An antibody Fv designed against a DUF2185 domain-containing protein

The binder covered a mixed surface of a DUF2185 domain-containing protein from Bacteroidota, where strands bearing aromatic and aliphatic side chains met a short helix and acidic loops. All structures and outcomes here were computed rather than measured, so every effect on binding is a prediction.

Target sequence: MTNRRNLKKLIFLILSIFGVFNSCQKTITKKFKESEKTVVFTTKFVVLENKEITSVYHYKEDNCWQFYSNDKFENYTEVAMLVGLGQIIKRDKTILEIADLPEGYFAFRKSKGEKWTIEKITD

Starting Fv: VH: QVQLVQSGAEVKKPGASVKVSCKAFGYKFTSSAFHWVRQAPGQGLEWVGWIGPYNGKTNYAQKFQGRVTMTRDTSISTAYMELSRLRSDDTAVYYCARPGKPRIWRLIWGQGTMVTVSS VL: DIQMTQSPSSVSASVGDRVTIACRASESYTIELNWYQQRPGKAPQLLIYAAFILSSGVPSRFSGSGSGTDFTLTINSLQPEDFATYYCQQFLHGRLTFGGGTKLEIK

Computed backbone of the complex, before any changes:
Amino acid sequence: MTNRRNLKKLIFLILSIFGVFNSCQKTITKKFKESEKTVVFTTKFVVLENKEITSVYHYKEDNCWQFYSNDKFENYTEVAMLVGLGQIIKRDKTILEIADLPEGYFAFRKSKGEKWTIEKITD
Amino acid sequence: QVQLVQSGAEVKKPGASVKVSCKAFGYKFTSSAFHWVRQAPGQGLEWVGWIGPYNGKTNYAQKFQGRVTMTRDTSISTAYMELSRLRSDDTAVYYCARPGKPRIWRLIWGQGTMVTVSS
Amino acid sequence: DIQMTQSPSSVSASVGDRVTIACRASESYTIELNWYQQRPGKAPQLLIYAAFILSSGVPSRFSGSGSGTDFTLTINSLQPEDFATYYCQQFLHGRLTFGGGTKLEIK
């Protein structure tokens, strides 16, 4: 009994250490796997009004990337814009920090240059 | 699970008004616009308009301008559509629909509300 | 003047047939085109969004394609449950627009 509990604690500890190392490696070498010509979704606030990108969504159902400012809108289809991923990167290279954001997750921050917080997208 | 539940069937006389409700479950009410779409018996789908949940901004199809009013009550997660000066050709199933949160262009539909206008 | 033209308005077909339904948008706003299936007495159900992406649980015999203003829904090897009415739909300037519908009937 005691040996089983110690083994589980050891396995948990090892998995935690590998998770930390993987995170550091991803930060150092991050780039999007999609080409810069990949169509992504954003808003007129980001493109036409030059608002900062403060949230990023990576949907698992269609592998689509969506990039938003803090601006509120009543109906997305009124403000939607489609652009190449490369245009987003040229506008704000700090989005490369989350280029490895897994499908089904979103990332958000208070403003450009601040730390990203990553959470699972809830349906 | 995101769901839209609509009020029950209505029978009205010409010249009256009808108000249909659509209650949202399983997500923030204020995250997306609510659309209203109708379908007359044996006919296609016809967009009536939308209402935004934040400010209550509305956009109506030209055909319904002046006869339709859309409102919402965010405290009970409910959108409303009221159609006035009813005519027999307003007989239809009225649906509410909204984008699902992770799929802004994917619509989730209510079950529909039959409105019958007859003399 | 925002309209979608959908053809044919009806099709008679047999189980196992291949059917193609066409939809033409009045403007080139192509990425938001959806396809719906509606069975009698039921609300429309999403089949395809973004012109080609199958909704969850939709059989692989359904496919969507198209570019510019011209889009198609294809049903390979029709099944009995596929006899229904089909609609295309797009978001255009924040509004929903629908095709006139295609009723798929058993021959």

Numbering runs sequentially along each chain. Binder residues are marked HC (heavy chain) or LC (light chain), and unmarked residues belong to the target.

In the starting model, HC Ala33, HC Trp50, HC Tyr54, HC Asn55 and HC Lys57 gathered around target Glu74, while the third heavy-chain loop reached Phe41, Tyr59, Glu61 and Tyr76. Each variant was built from and compared with the parent, the best design up to that point.

1. Changing HC tryptophan 50 to glutamate, HC proline 102 to lysine and LC isoleucine 53 to asparagine was predicted to weaken binding greatly. In the parent, HC Trp50 lay against Glu74, Asn75 and Glu78, the HC Pro102 backbone hydrogen-bonded to Tyr59, and LC Ile53 touched Asp62. The variant could not be placed reliably, but a carboxylate beside two target glutamates would plausibly be repelled.

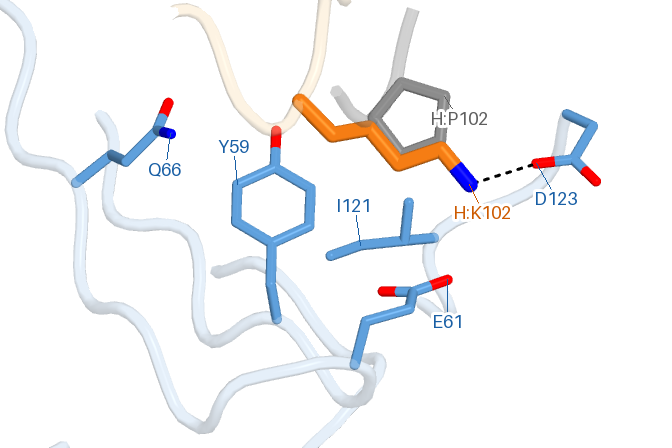
HC proline 102 (gray) to lysine (orange), with target Tyr59, Glu61 and Asp123 (blue). Throughout, dashed lines are the polar contacts of just the one model drawn; the text counts only contacts that most of the models share.

2. A variant with HC alanine 33 to valine, LC tyrosine 49 to phenylalanine and LC glycine 94 to aspartate came out behind in the prediction. HC Ala33 and LC Gly94 had made backbone hydrogen bonds to Glu74 and Asn75, respectively, while framework residue LC Tyr49 grazed Glu61 and Asp62. Larger side chains may have obstructed those backbone approaches, although the new pose was too uncertain to tell.

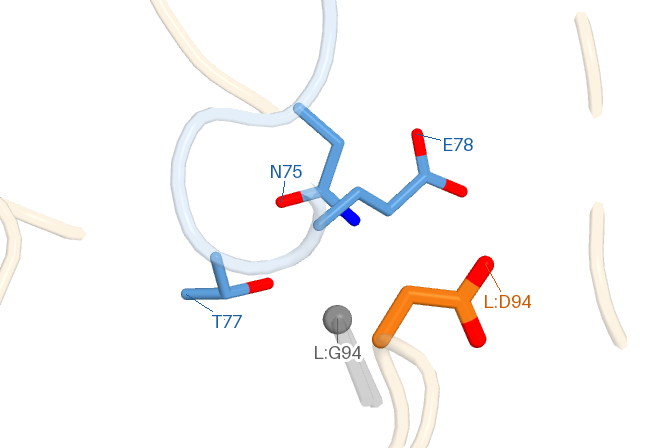
LC glycine 94 to aspartate, beside target Asn75, Thr77 and Glu78.

3. Together, HC glycine 52 to asparagine, HC lysine 101 to isoleucine and LC glycine 94 to histidine were computed to be highly unfavorable. HC Gly52 had only brushed Glu74, and HC Lys101 Tyr59. No dependable structure emerged, leaving crowding at the glycines and the loss of positive charge as conjectures.

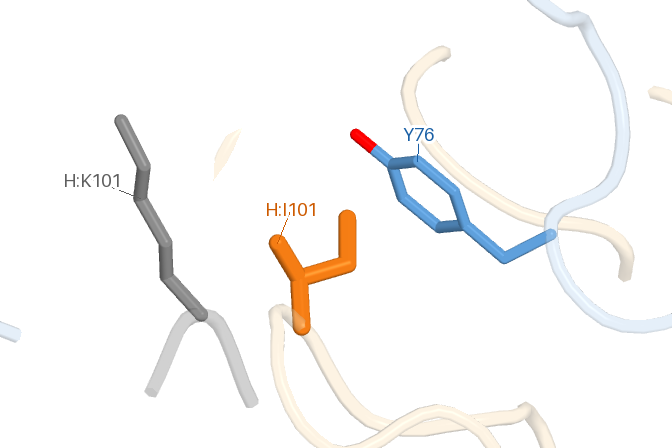
HC lysine 101 to isoleucine, with target Tyr76.

4. With HC glycine 26 to alanine, HC glycine 52 to tyrosine and HC arginine 103 to histidine, the Fv was much less likely to bind, by the model. The glycines had lightly touched Asp123 and Glu74, respectively, and HC Arg103 had formed a salt bridge with Glu61. The binding mode was unresolved, but HC position 52 may again have lacked room for a side chain.

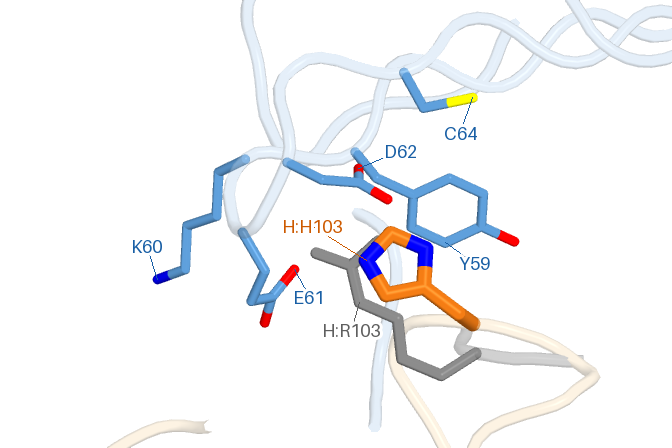
HC arginine 103 to histidine, overlaid on the parent's pose near target Tyr59, Glu61 and Asp62.

5. The combination of HC tryptophan 50 to arginine, LC tyrosine 49 to arginine and LC isoleucine 53 to histidine was predicted to be strongly deleterious. All three positions had faced acidic residues, Glu74 and Glu78 for the first and Asp62 for the others. Although no trustworthy pose resulted, the outcome suggested that complementary charge could not replace the original packing.

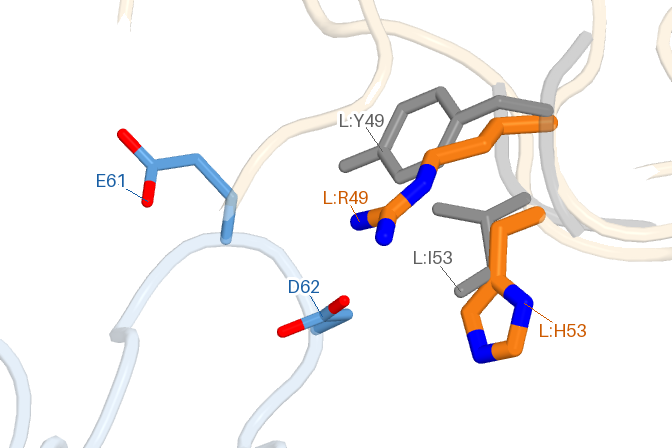
LC tyrosine 49 to arginine and LC isoleucine 53 to histidine, overlaid on the parent's pose near target Glu61 and Asp62.

6. Changing HC lysine 57 to arginine, HC arginine 103 to glycine and LC tyrosine 29 to isoleucine was predicted to strengthen binding, and this variant became the parent. HC Arg57 kept the salt bridge to Glu78, HC Gly103 exchanged the Glu61 salt bridge for a backbone hydrogen bond to Gln66, and LC position 29 still made no lasting contact. The pose shifted, bringing HC Lys101 into a salt bridge with Asp123, LC Ile31 onto Val39 and LC Tyr49 onto Phe41. The hydrogen bonds from HC Ala33 to Glu74 and LC Gly94 to Asn75 were lost. Glycine may have let the loop settle differently, but no change was tested alone.

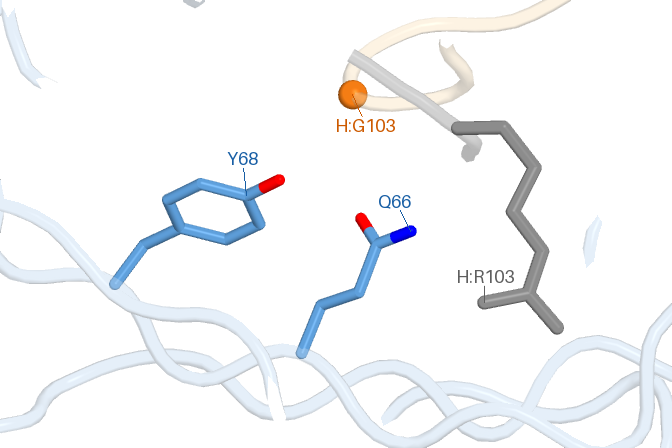
HC arginine 103 to glycine near target Gln66 and Tyr68, with the earlier binder overlaid on the variant's pose.

7. The set of HC isoleucine 104 to leucine, HC arginine 106 to leucine and LC phenylalanine 91 to tryptophan was predicted to be roughly neutral and was not kept. HC Leu104 left Tyr59 for Phe41, Tyr76, Thr77 and Ala80, and LC Trp91 extended from Thr77 to Ala80 and Leu82, while HC position 106 stayed unengaged. The added packing was perhaps offset by the loss of hydrogen bonds to Tyr59 and Gln66 and a salt bridge to Glu61.

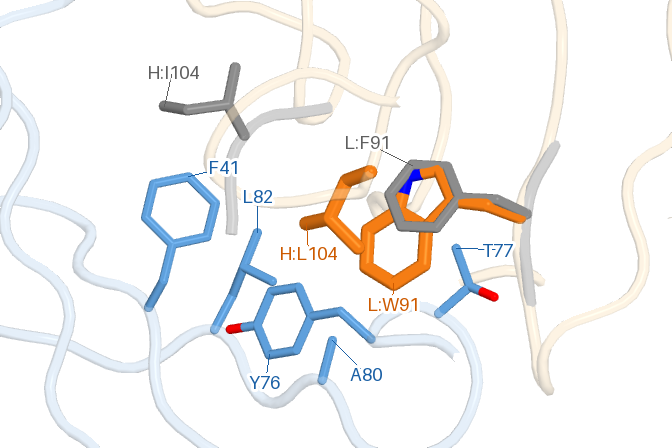
HC isoleucine 104 to leucine and LC phenylalanine 91 to tryptophan, in the variant's pose near target Phe41, Tyr76, Thr77 and Leu82.

8. The prediction put HC tryptophan 50 to serine, LC glutamate 32 to isoleucine and LC isoleucine 53 to histidine far behind the parent. HC Ser50 hydrogen-bonded to Asn75 but gave up the indole's packing across Glu74, Asn75 and Glu78. LC Ile32 gained Leu82, LC His53 stayed on Val39, and LC His93 lost its hydrogen bond to Lys44. The missing aromatic surface seemed the likeliest cost.

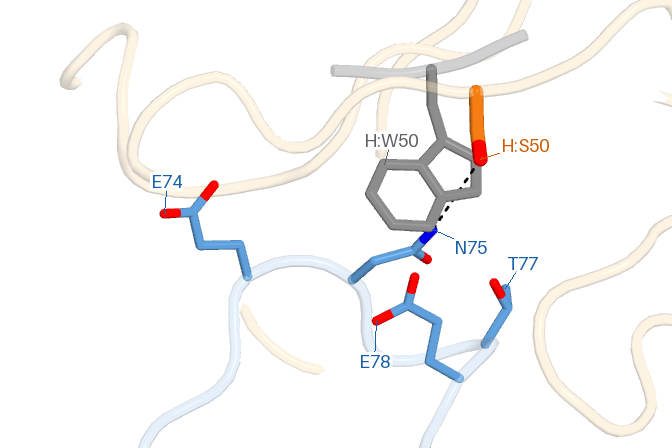
HC tryptophan 50 to serine, facing target Glu74, Asn75 and Glu78.

9. Introducing HC glycine 103 to serine, HC tryptophan 105 to aspartate and LC serine 55 to arginine was computed to be unfavorable. HC Ser103 lost the bond to Gln66, and HC Asp105 touched Thr77 instead of Phe41 and Tyr76, rings that presumably suited a carboxylate poorly. LC position 55 still only skimmed Asp62. HC Arg106 gained a salt bridge to Asp62, but the Asp123 bridge and Tyr59 hydrogen bond disappeared.

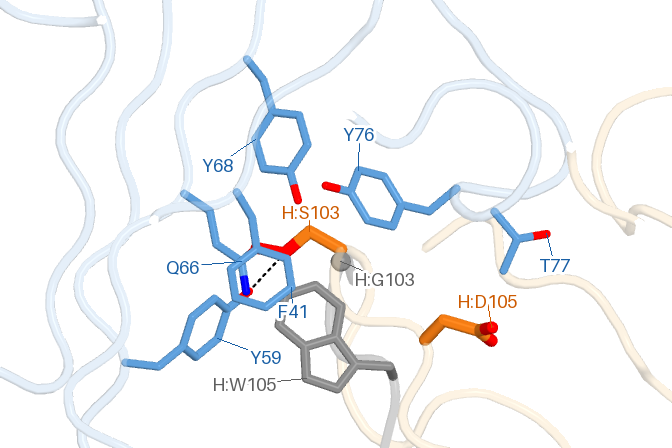
HC tryptophan 105 to aspartate and HC glycine 103 to serine, with target Phe41, Gln66, Tyr76 and Thr77.

10. Changing HC tryptophan 105 to leucine, LC phenylalanine 91 to leucine and LC histidine 93 to glycine made binding far less likely, by the model. HC Leu105 held Phe41 but not Tyr76, LC Leu91 scarcely reached Thr77, and LC Gly93 lacked the bond to Lys44. LC Ile31 also left Val39, although HC Ala33 regained its bond to Glu74. The leucines were probably too small to replace the rings.

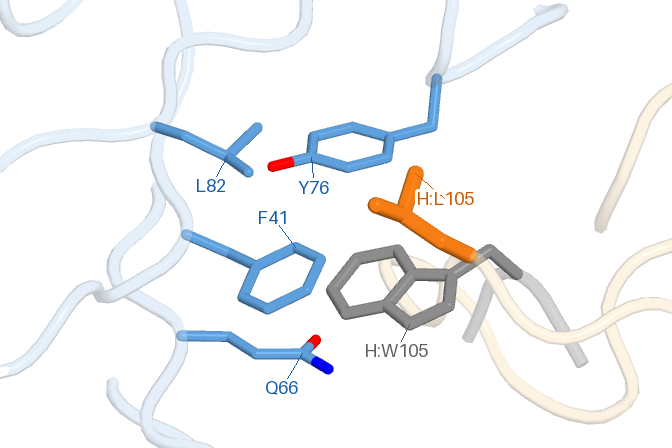
HC tryptophan 105 to leucine, with target Phe41, Gln66 and Tyr76.

11. Jointly, HC tyrosine 54 to valine, LC phenylalanine 91 to isoleucine and LC glycine 94 to valine were predicted to be severely deleterious. HC Tyr54 had lain along Lys72, Phe73 and Glu74, while LC Phe91 rested on Thr77 and LC Gly94 bonded to its backbone. Branched aliphatic residues may have fitted these sites poorly, but the model offered no reliable arrangement to inspect.

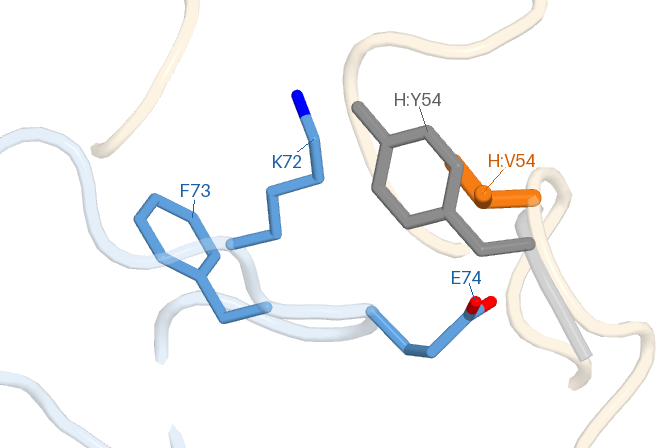
HC tyrosine 54 to valine, beside target Lys72, Phe73 and Glu74.

12. The variant carrying HC alanine 33 to glycine, HC isoleucine 104 to leucine and LC tyrosine 49 to aspartate came out far behind in the prediction. HC Gly33 lost the packing on Asn75, whereas HC Leu104 remained on Tyr59. LC Asp49 replaced a ring lying against Phe41 and Asp62 with a negative charge close to Asp62, a probable repulsion. Elsewhere, HC Arg106 paired with Asp62, but HC Trp50 left Glu78 and the Lys44 bond broke.

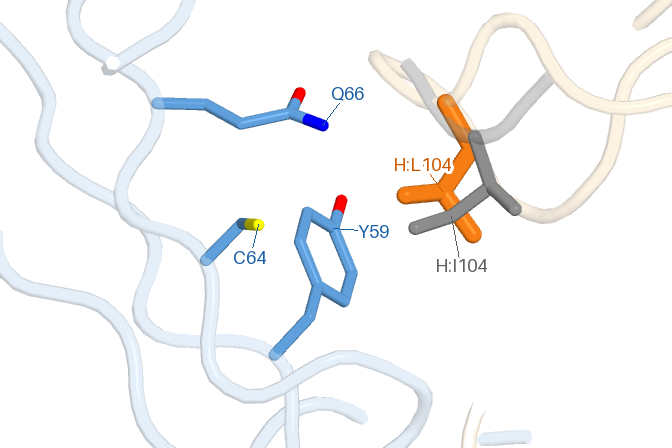
HC isoleucine 104 to leucine, with target Tyr59, Cys64 and Gln66.

13. Together, HC asparagine 55 to serine, HC proline 99 to arginine and LC histidine 93 to asparagine were computed to be favorable, and all were carried into a new parent. HC Ser55 preserved the hydrogen bonding to Glu74, and HC Ala33 recovered its backbone bond there. HC Arg99 just reached Tyr76, while LC Asn93 gave up Lys44 and brushed Thr77 and Glu78. The restored bond or added positive charge may have helped, but the contacts did not clearly explain the gain.

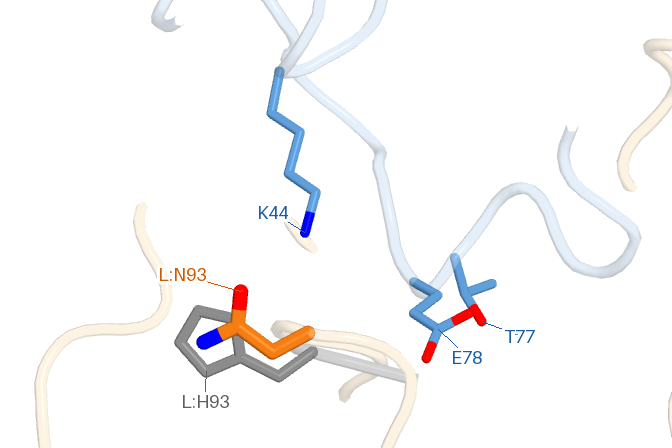
LC histidine 93 to asparagine, near target Lys44, Thr77 and Glu78.

14. Combining HC isoleucine 104 to glycine, HC tryptophan 105 to leucine and LC isoleucine 31 to leucine was predicted to weaken binding. HC Gly104 forfeited most of the packing on Tyr59 and Glu61, HC Leu105 kept Phe41 but traded Tyr76 for Gln66, and LC Leu31 kept Val39 but lost Leu82. Thinner nonpolar coverage was a plausible cause.

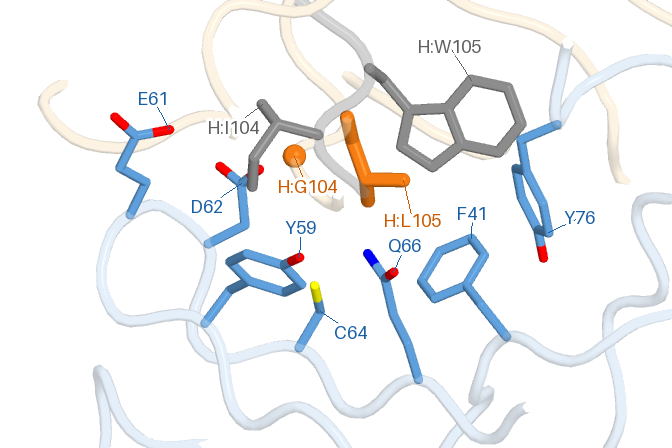
HC tryptophan 105 to leucine and HC isoleucine 104 to glycine, with target Phe41, Tyr59, Glu61 and Tyr76.

15. With HC glycine 52 to aspartate, HC lysine 101 to asparagine and HC proline 102 to alanine, binding was predicted to weaken sharply. In the parent, HC Gly52 sat near Glu74, HC Lys101 paired with Asp123, and HC Pro102 bonded to Tyr59. Without a credible pose, repulsion or crowding near Glu74, a lost salt bridge and a looser loop all remained possible explanations.

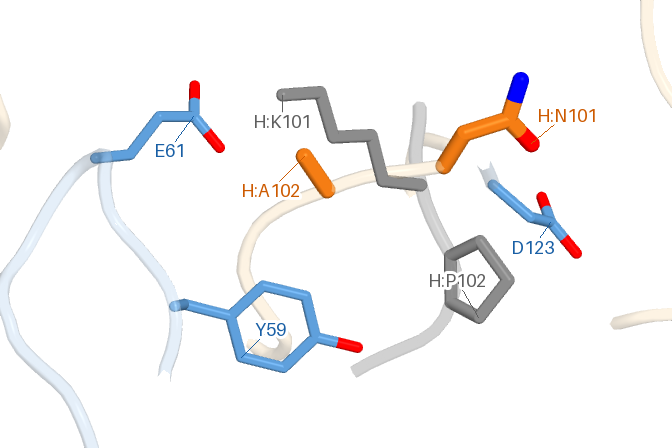
HC lysine 101 to asparagine and HC proline 102 to alanine, with target Tyr59, Glu61 and Asp123.

The best design overall was variant 13, which retained the changes of variant 6 and came out far ahead of the starting Fv in the prediction, with a confidently modelled interface.

Final Fv: VH: QVQLVQSGAEVKKPGASVKVSCKAFGYKFTSSAFHWVRQAPGQGLEWVGWIGPYSGRTNYAQKFQGRVTMTRDTSISTAYMELSRLRSDDTAVYYCARRGKPGIWRLIWGQGTMVTVSS VL: DIQMTQSPSSVSASVGDRVTIACRASESITIELNWYQQRPGKAPQLLIYAAFILSSGVPSRFSGSGSGTDFTLTINSLQPEDFATYYCQQFLNGRLTFGGGTKLEIK

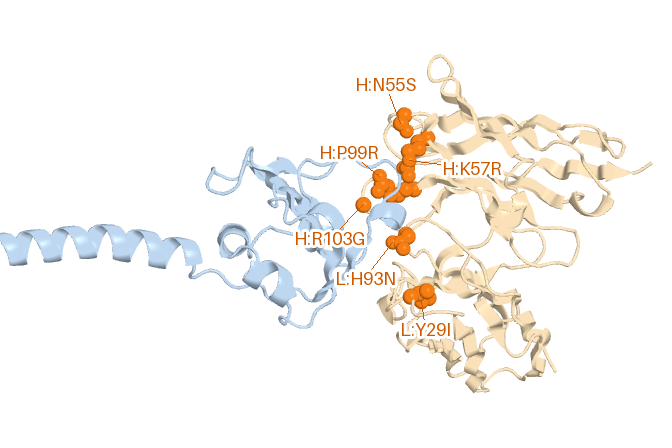
The final complex, with the target pale blue, the binder pale orange and side chains that differ from the start as orange spheres.

The predictions favored a binder that held Glu74 through hydrogen bonds from HC Ala33, HC Tyr54 and HC Ser55, and met Glu78 and Asp123 with the basic HC Arg57 and HC Lys101. They favored aromatic packing, with HC Trp50 on Asn75 and Glu78, HC Trp105 on Phe41 and Tyr76, LC Tyr49 on Phe41 and Asp62, and LC Phe91 on Thr77. The aliphatic HC Ile104, LC Ile31 and LC Ile53 covered the strands, while the backbones of HC Pro102, HC Gly103 and LC Gly94 bonded to Tyr59, Gln66 and Thr77, respectively. Because changes came in groups, these preferences remained inferences. The predictions disfavored variants that replaced the aromatic residues with smaller or charged ones, put carboxylates beside Asp62 or Glu74, or added side chains at HC Gly52 or LC Gly94.